Q: The target is a low molecular weight protein arginine phosphatase from Alicyclobacillus. Its sequence is: MHIVFVCTGNTCRSPMAAHLLQHAARQRGLDWVIESAGLYAMAGSPMTEQAAQVLRRRGVADTAHRAQAVNAELVARADLILAMTSQHAAELKHRFPEASQKIHELAKFAGNPSADVADPFGGDEAAYDRCAQEIERHLKALLEKLAPDRKPVSADSEETGHEDCDCQ

The starting minibinder is: QSEEERKKRVRKRIKRMMKEYREIIKAAPKYLHRRLFDDFLDNLSWILRKNGMEDEFEYYREKFAENL

Predicted starting complex, target first:
């Protein structure tokens, strides 16, 4: 599965969503490709320091990010494009009308139709924390929808060696 | 020596970033211009702070605004 999150500048909301989903997907053994992009991104920009700090507090150690502009090649590779707001989704569908069927607003796709993910930019630590909490709520619902039987992998819940005998 | 060369590279990066941000803002709808200007300021602040060049912030802020 190839998932792309899209916001305006690709320095706050979309890189947070991508890093949080990547973290959750790895814990579940999912081999998803997860990227983010911006409608008006400065290529190569890191995420904001506040976004990186919020991610670190949530156990996401690697906050490396280089902003990229959304383009036709990225859209063609994606299986699913998740816009952080309805306005982002509308602009994406305008630019890439042939890809409209894979472009959705994150909240609506996750079954939470009420709210765009608010832009935390210019806000304090609490604003970024609330943004991350909202994103996490949507990502939890997304994972239940797309990978309902995959749970976080734990070393103490595994077991091996019962399968090689009948197989194959 | 190597510090001077590093700061020279940082200033060249900032000048390139200013040019690119002007093109991004020009292409964007007007209601996003303030938001994108603030993105530039955040990126500028981060680069200058990372390199111990915070005293150059107002110079680049004014230079960028002057040519918008």
């Amino acid at each position: 599965m190839h998932i792309v999150f899209v916001c305006t500048g690709n320095t706050c909301r979309s890189p947070m969503a991508a890093h949080l989903l990547q973290h959750a997907a790895r814990q579940r053994g999912l081999d998803w490709v997860i990227e983010s992009a911006g409608l008006y991104a400065m290529a190569g920009s890191p995420m904001t320091e506040q976004a990186a700090q919020v991610l670190r507090r949530r156990g996401v150690a690697d906050t490396a990010h280089r902003a990229q502009a959304v383009n036709a090649e990225l859209v063609a590779r994606a299986d699913l494009i998740l816009a952080m707001t309805s306005q982002h989704a509308a602009e994406l569908k305008h630019r890439f009308p042939e890809a409209s069927q894979k472009i959705h607003e994150l909240a609506k796709f996750a079954g939470n139709p009420s709210a765009d993910v608010a832009d935390p930019f210019g806000g304090d630590e609490a604003a970024y924390d609330r943004c991350a909490q909202e994103i996490e709520r949507h990502l939890k619902a997304l994972l239940e929808k797309l990978a309902p039987d995959r749970k976080p992998v734990s070393a103490d819940s595994e077991e091996t060696g019962h399968e090689d005998c009948d197989c194959q | 020596q190597s510090e001077e060369e590093r700061k020279k590279r940082v200033r060249k990066r900032i000048k390139r970033m200013m040019k690119e941000y002007r093109e991004i803002i020009k292409a964007a709808p007007k209601y996003l211009h303030r938001r994108l200007f603030d993105d530039f300021l955040d990126n500028l602040s981060w680069i200058l702070r990372k390199n111990g060049m915070e005293d150059e912030f107002e110079y680049y802020r004014e230079k960028f605004a002057e040519n918008l």

A: All structures and binding effects here are computed, and only experiments could confirm them.

Q: The first candidate is p.Arg35Met. In the binder's second helix, Arg35 forms a salt bridge with the target's Asp119 and rests against its Phe121. What happens?

A: The substitution is predicted to diminish binding, and the parent stays. No reliable bound arrangement emerges. Methionine is long and flexible but uncharged, so losing the salt bridge is the likely cost.

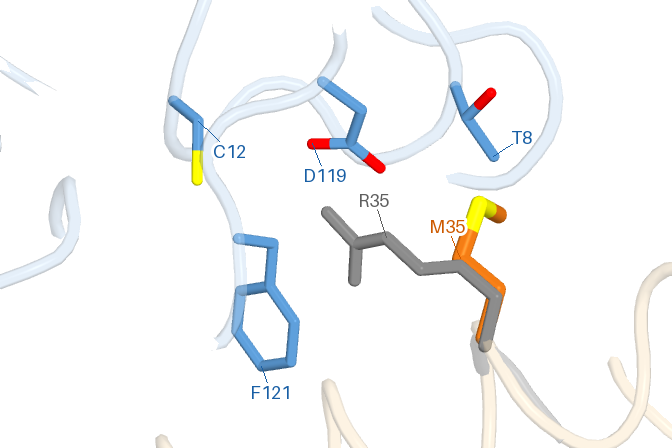
The p.Arg35Met variant overlaid on the parent's pose near target Thr8, Cys12, Asp119 and Phe121, with the old side chain gray, the new one orange and target residues blue. In every panel, a dashed line is a polar contact in that particular model; the description keeps to bonds found in a majority of the models.

Q: Ala27, in the binder's first helix, only grazes the target's Tyr40. What does p.Ala27Ile do?

A: The predicted effect is negative, so alanine is kept. The candidate's placement on the target is uncertain. A bulky, branched side chain may fit this edge of the interface poorly.

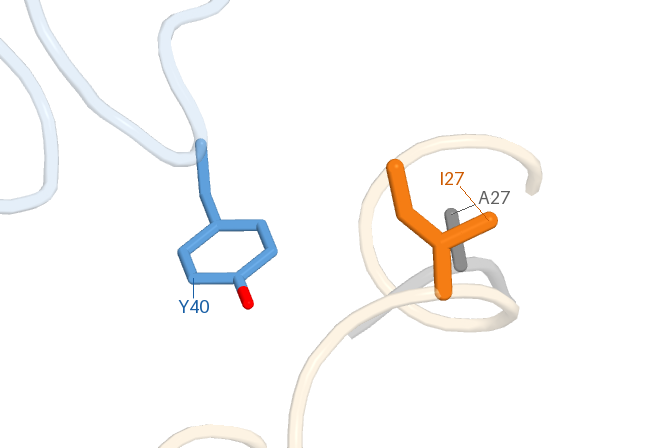
The p.Ala27Ile substitution beside target Tyr40.

Q: Asn43, in the binder's second helix, makes a hydrogen bond to Ser45 in a target loop. How does p.Asn43Phe fare?

A: It is predicted to bind far more tightly and becomes the parent. Phe43 lies across the target's Met42, Gly44, Ser45 and Pro46. Glycine leaves the loop's backbone accessible, and proline stacks well with aromatic rings, so covering this stretch is probably worth more than one hydrogen bond.

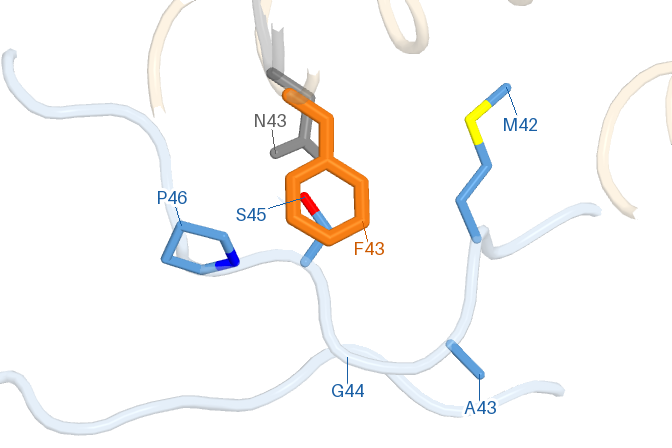
The p.Asn43Phe substitution along the target loop from Met42 to Pro46.

Q: Tyr21, in the binder's first helix, sits against the target's Met42. What about p.Tyr21Phe?

A: The calculation favors it, and it is carried forward alongside Phe43. Phe21 still touches the target's Met42, so the contacts don't explain the gain. The tyrosine hydroxyl, the only group removed, may simply be poorly accommodated.

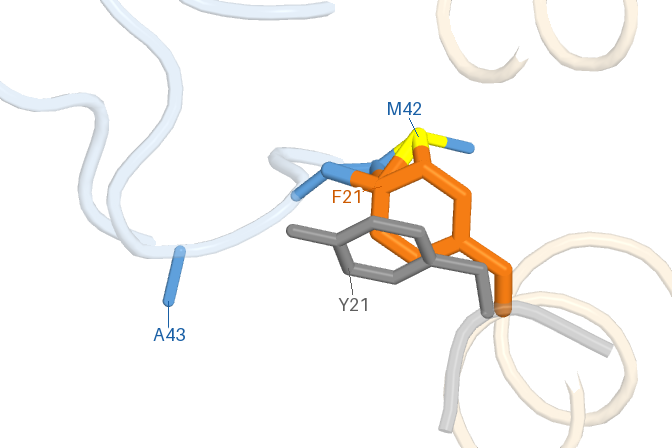
The p.Tyr21Phe substitution near target Met42 and Ala43.

Q: In this parent, binder Phe43 covers the target's Gly44, Ser45 and Pro46. What comes of p.Phe43Asn?

A: This reversal is predicted to be very damaging, and Phe43 stays. Asn43 touches and hydrogen-bonds to the target's Ser45, while binder Asp39 leaves target Met42 and gains a hydrogen bond to target Thr11. These polar contacts apparently cannot replace the ring's broad coverage.

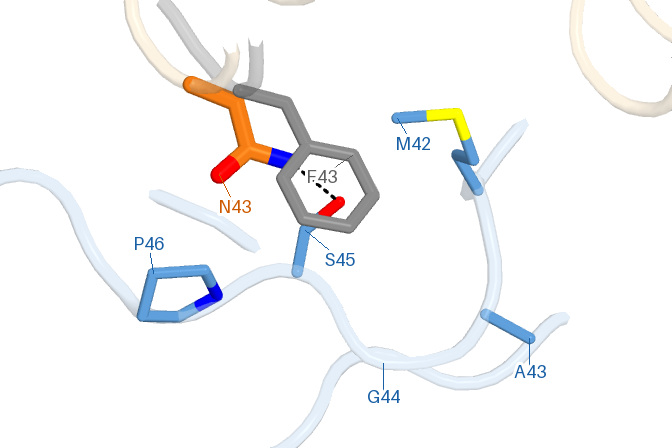
The p.Phe43Asn substitution with target residues Met42 through Pro46.

Q: Leu32, early in the binder's second helix, nestles against the target's Thr8 and Tyr40. What is the effect of p.Leu32Ser?

A: Predicted binding is much weaker, so leucine remains. Ser32 only brushes the target's Thr8. Elsewhere, binder Arg35 and Asp39 gain hydrogen bonds to target Thr11, and target Met42 picks up binder Glu20 but loses binder Asp39 and Phe40. Small, polar serine probably leaves a gap that this reshuffling cannot make up for.

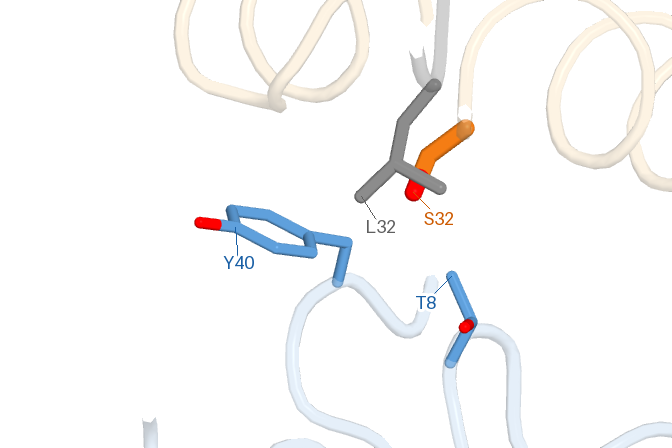
The p.Leu32Ser substitution near target Thr8 and Tyr40.

Q: Pro29, in the loop between the binder's helices, leans on the target's Tyr40. How does p.Pro29Val turn out?

A: The calculation strongly disfavors it, and the parent is unchanged. There is no dependable model of the complex. Valine is nonpolar and similar in size, but lacks the ring that restrains proline's backbone, which may matter for shaping this turn.

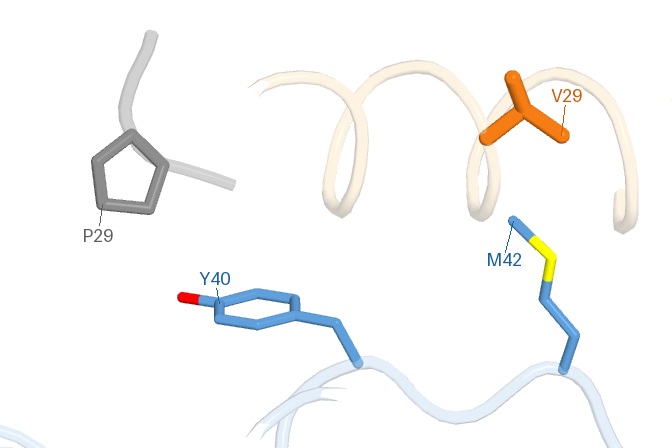
The p.Pro29Val variant overlaid on the parent's pose, with target Tyr40 and Met42.

Q: Binder Phe21 contacts the target's Met42. What happens with p.Phe21Gln?

A: It is predicted to be tolerated, performing about like the parent, which keeps Phe21. Gln21 also reaches the target's Met42, though binder Asp39 loses its contact there. An aromatic ring seems unnecessary at this position, and since glutamine is polar, polarity alone cannot explain why tyrosine does less well than phenylalanine.

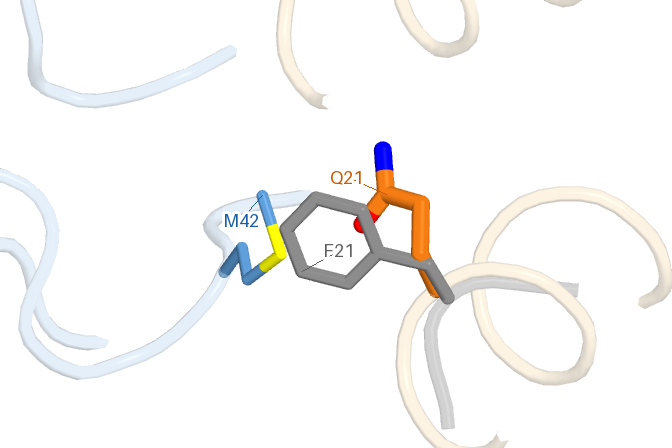
The p.Phe21Gln substitution next to target Met42.

Q: And p.Phe43Tyr, which adds a hydroxyl to the binder ring lying on the target's Gly44, Ser45 and Pro46?

A: The predicted effect is neutral, and Phe43 is retained. Tyr43 covers the same residues plus target Met42, while binder Asp39 trades its Met42 contact for a hydrogen bond to target Thr11. That trade also occurs with Asn43, which suggests that the ring is what counts.

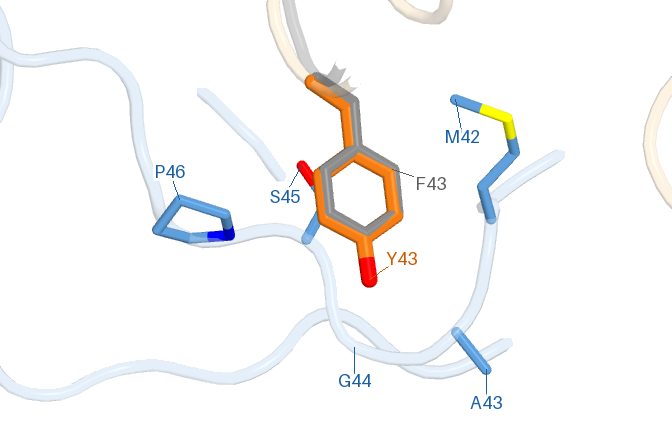
The p.Phe43Tyr substitution beside the target loop from Met42 to Pro46.

Q: Leu36, one helical turn beyond Leu32 in the binder, presses on the target's Tyr40. What does p.Leu36Lys do?

A: It is predicted to diminish binding sharply and is not adopted. The candidate has no convincing docked position. Lysine may bring a charge into a nonpolar contact, where giving up its surrounding water would be costly.

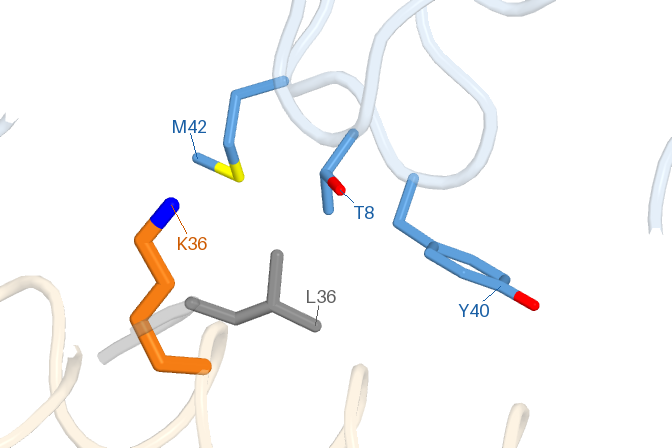
The p.Leu36Lys substitution near target Thr8, Tyr40 and Met42.

Q: The candidate p.Pro29Tyr replaces the binder's loop proline, which touches target Tyr40, with an aromatic residue. What is the result?

A: The predicted effect is strongly negative, so Pro29 stays. How this candidate would sit on the target is unclear. Two tyrosines could stack in principle, but the substitution removes the backbone restraint and adds bulk, and either could disturb the turn.

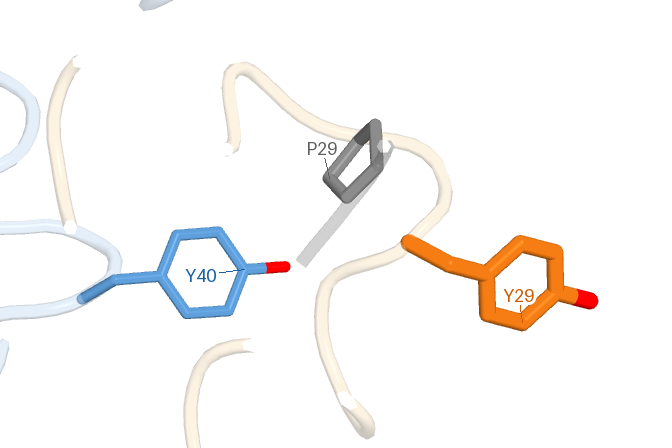
The p.Pro29Tyr substitution beside target Tyr40.

Q: Asp42, in the binder's second helix, lies against the target's Phe121. How does p.Asp42Phe do?

A: It is predicted to boost binding and joins Phe21 and Phe43 in the new parent. Binder Phe42 contacts the target's Pro46, Met47 and Thr48 instead of Phe121. It probably helps by extending the nonpolar cover that neighboring Phe43 gives this loop, while removing a charge from the interface.

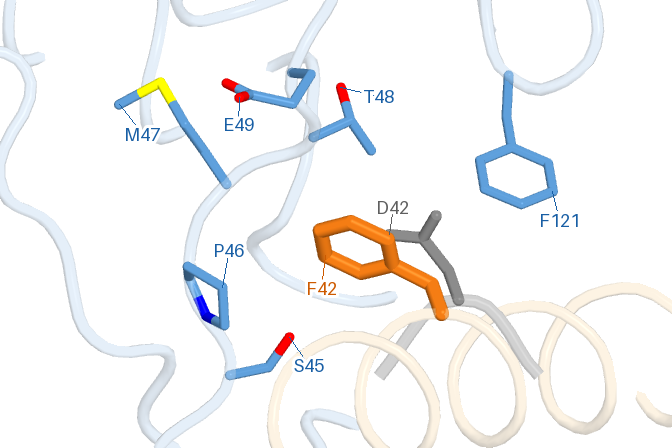
The p.Asp42Phe substitution with target Ser45 through Glu49 and Phe121.

Q: With those phenylalanines in place, binder Arg35 still pairs with target Asp119 and touches target Phe121. What does p.Arg35Met do in this setting?

A: The candidate is predicted to bind more weakly, and arginine is kept. This time a bound arrangement is modelled, with Met35 against the target's Thr8 and neither original contact left. A loss in both backgrounds supports a real role for the salt bridge, the Phe121 contact or both.

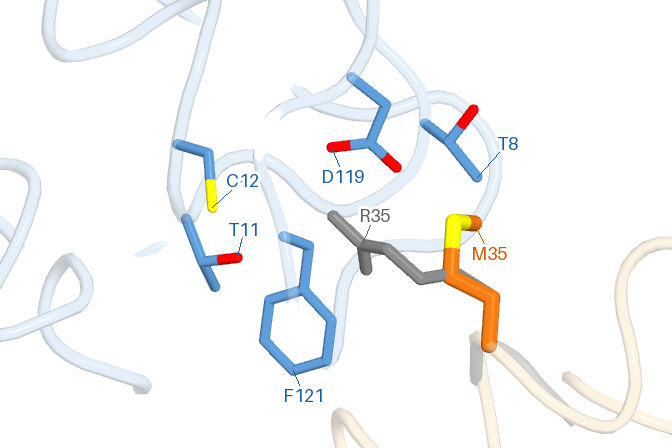
The p.Arg35Met substitution among target Thr8, Thr11, Cys12, Asp119 and Phe121.

Q: Ala28, in the binder's connecting loop, touches the target's Tyr40. What about p.Ala28Thr?

A: It is predicted to be highly damaging, so the parent stands. Thr28 still touches the target's Tyr40, but binder Ile25 loses contact with target Met42. The larger, branched side chain may nudge the first helix out of place, though so small a change in contacts only partly explains the loss.

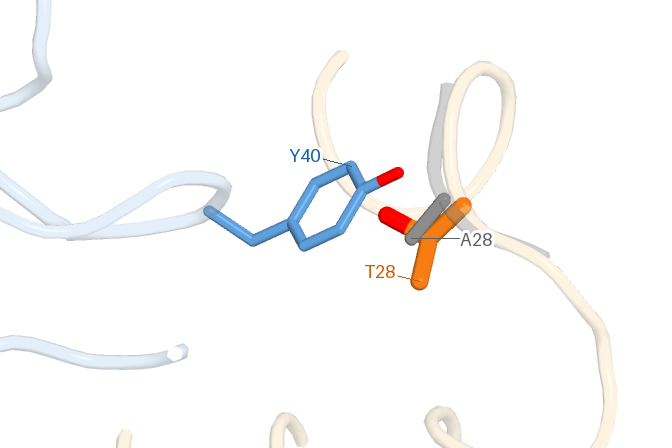
The p.Ala28Thr substitution next to target Tyr40.

Q: Lys8, in the binder's first helix, has no consistent contact with the target. How does p.Lys8Arg fare?

A: Predicted binding is essentially unchanged, and Lys8 remains. Arg8 makes no lasting target contact either. Exchanging one positive side chain for another away from the interface probably alters little.

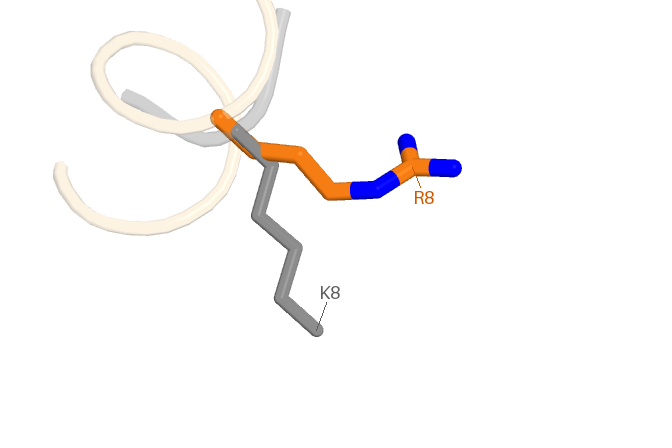
The p.Lys8Arg substitution, with no target residue close enough to be drawn.

Q: The candidate p.Leu36Phe puts a ring where the binder's leucine meets target Tyr40. What follows?

A: It is heavily disfavored by the calculation, and Leu36 stays. No trustworthy complex is obtained. Phenylalanine is nonpolar, so avoiding charge is not enough here; the site seems to need leucine's size and shape as well.

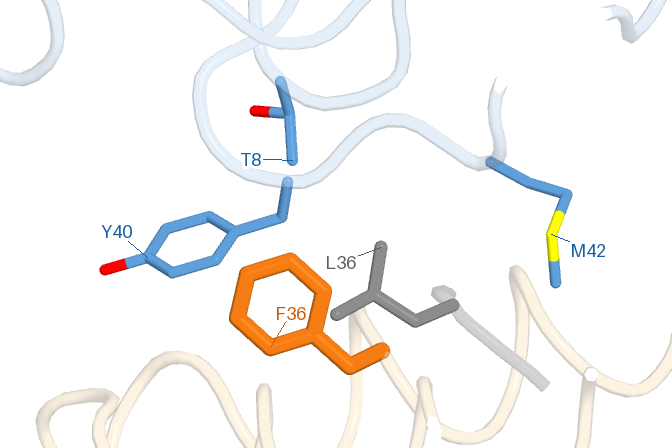
The p.Leu36Phe substitution with target Thr8, Tyr40 and Met42.

Q: What about p.Leu36Glu, which brings a negative charge to that same contact with target Tyr40?

A: The candidate is predicted to bind far more weakly and is set aside. Its position on the target is also unresolved. With both charges and a larger ring faring badly, a snug nonpolar fit is the likeliest requirement.

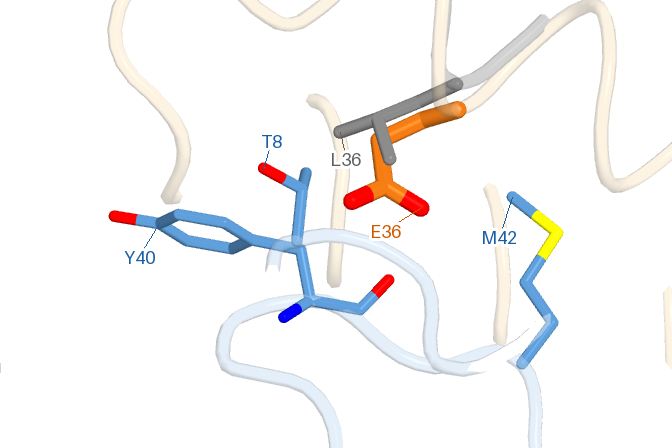
The p.Leu36Glu variant overlaid on the parent's pose, near target Thr8, Tyr40 and Met42.

Q: And p.Pro29Ala, which leaves just a methyl group where the binder's proline rests on target Tyr40?

A: The predicted effect is negative, though milder than with valine or tyrosine, and proline is retained. Ala29 has no persistent target contact, and binder Leu32 loses its contact with target Thr8. Proline probably both touches Tyr40 and positions the start of the second helix; alanine may give up those benefits without adding awkward bulk.

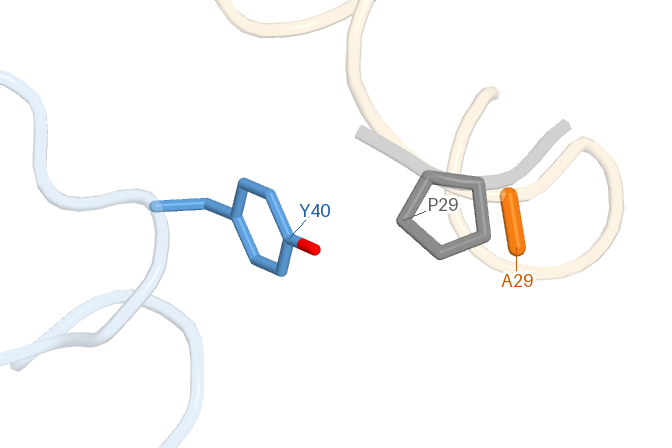
The p.Pro29Ala substitution near target Tyr40.

Q: Which design is best overall?

A: The parent carrying p.Tyr21Phe, p.Asp42Phe and p.Asn43Phe. It is predicted to bind far more tightly than the starting design, and its interface is modelled with confidence. Its sequence is: QSEEERKKRVRKRIKRMMKEFREIIKAAPKYLHRRLFDDFLFFLSWILRKNGMEDEFEYYREKFAENL

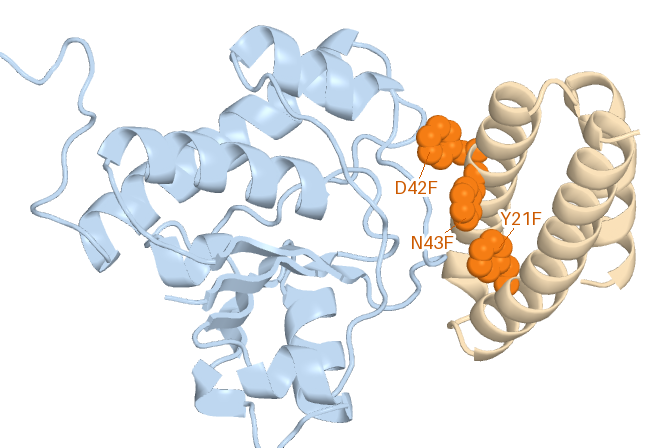
The whole final complex, with the target pale blue, the binder pale orange and the side chains that differ from the start shown as orange spheres.

Q: What does this target want from a binder?

A: The predictions favor close, nonpolar packing around the target's Tyr40, supplied by binder Ile24, Ala28, Pro29, Leu32 and Leu36. They favor small alanines at 27 and 28, proline at 29 and leucines at 32 and 36.

Along the target loop from Gly44 to Thr48, they favor aromatic rings: phenylalanine or tyrosine at binder position 43, the site of the largest predicted gain, and phenylalanine at 42. Against target Met42, binder position 21 does about equally well with phenylalanine or glutamine. Arginine is preferred at 35, where it reaches target Asp119 and Phe121. The modelled interface also includes binder Tyr31 hydrogen-bonding to target Gln87 and binder Trp46 against target Pro46 and Arg66, though neither is varied here.

The predictions argue against adding bulk or charge around target Tyr40, shrinking binder Leu32 to serine, replacing the loop proline, removing the charge at 35, or trading the ring at 43 for a small hydrogen-bonding side chain.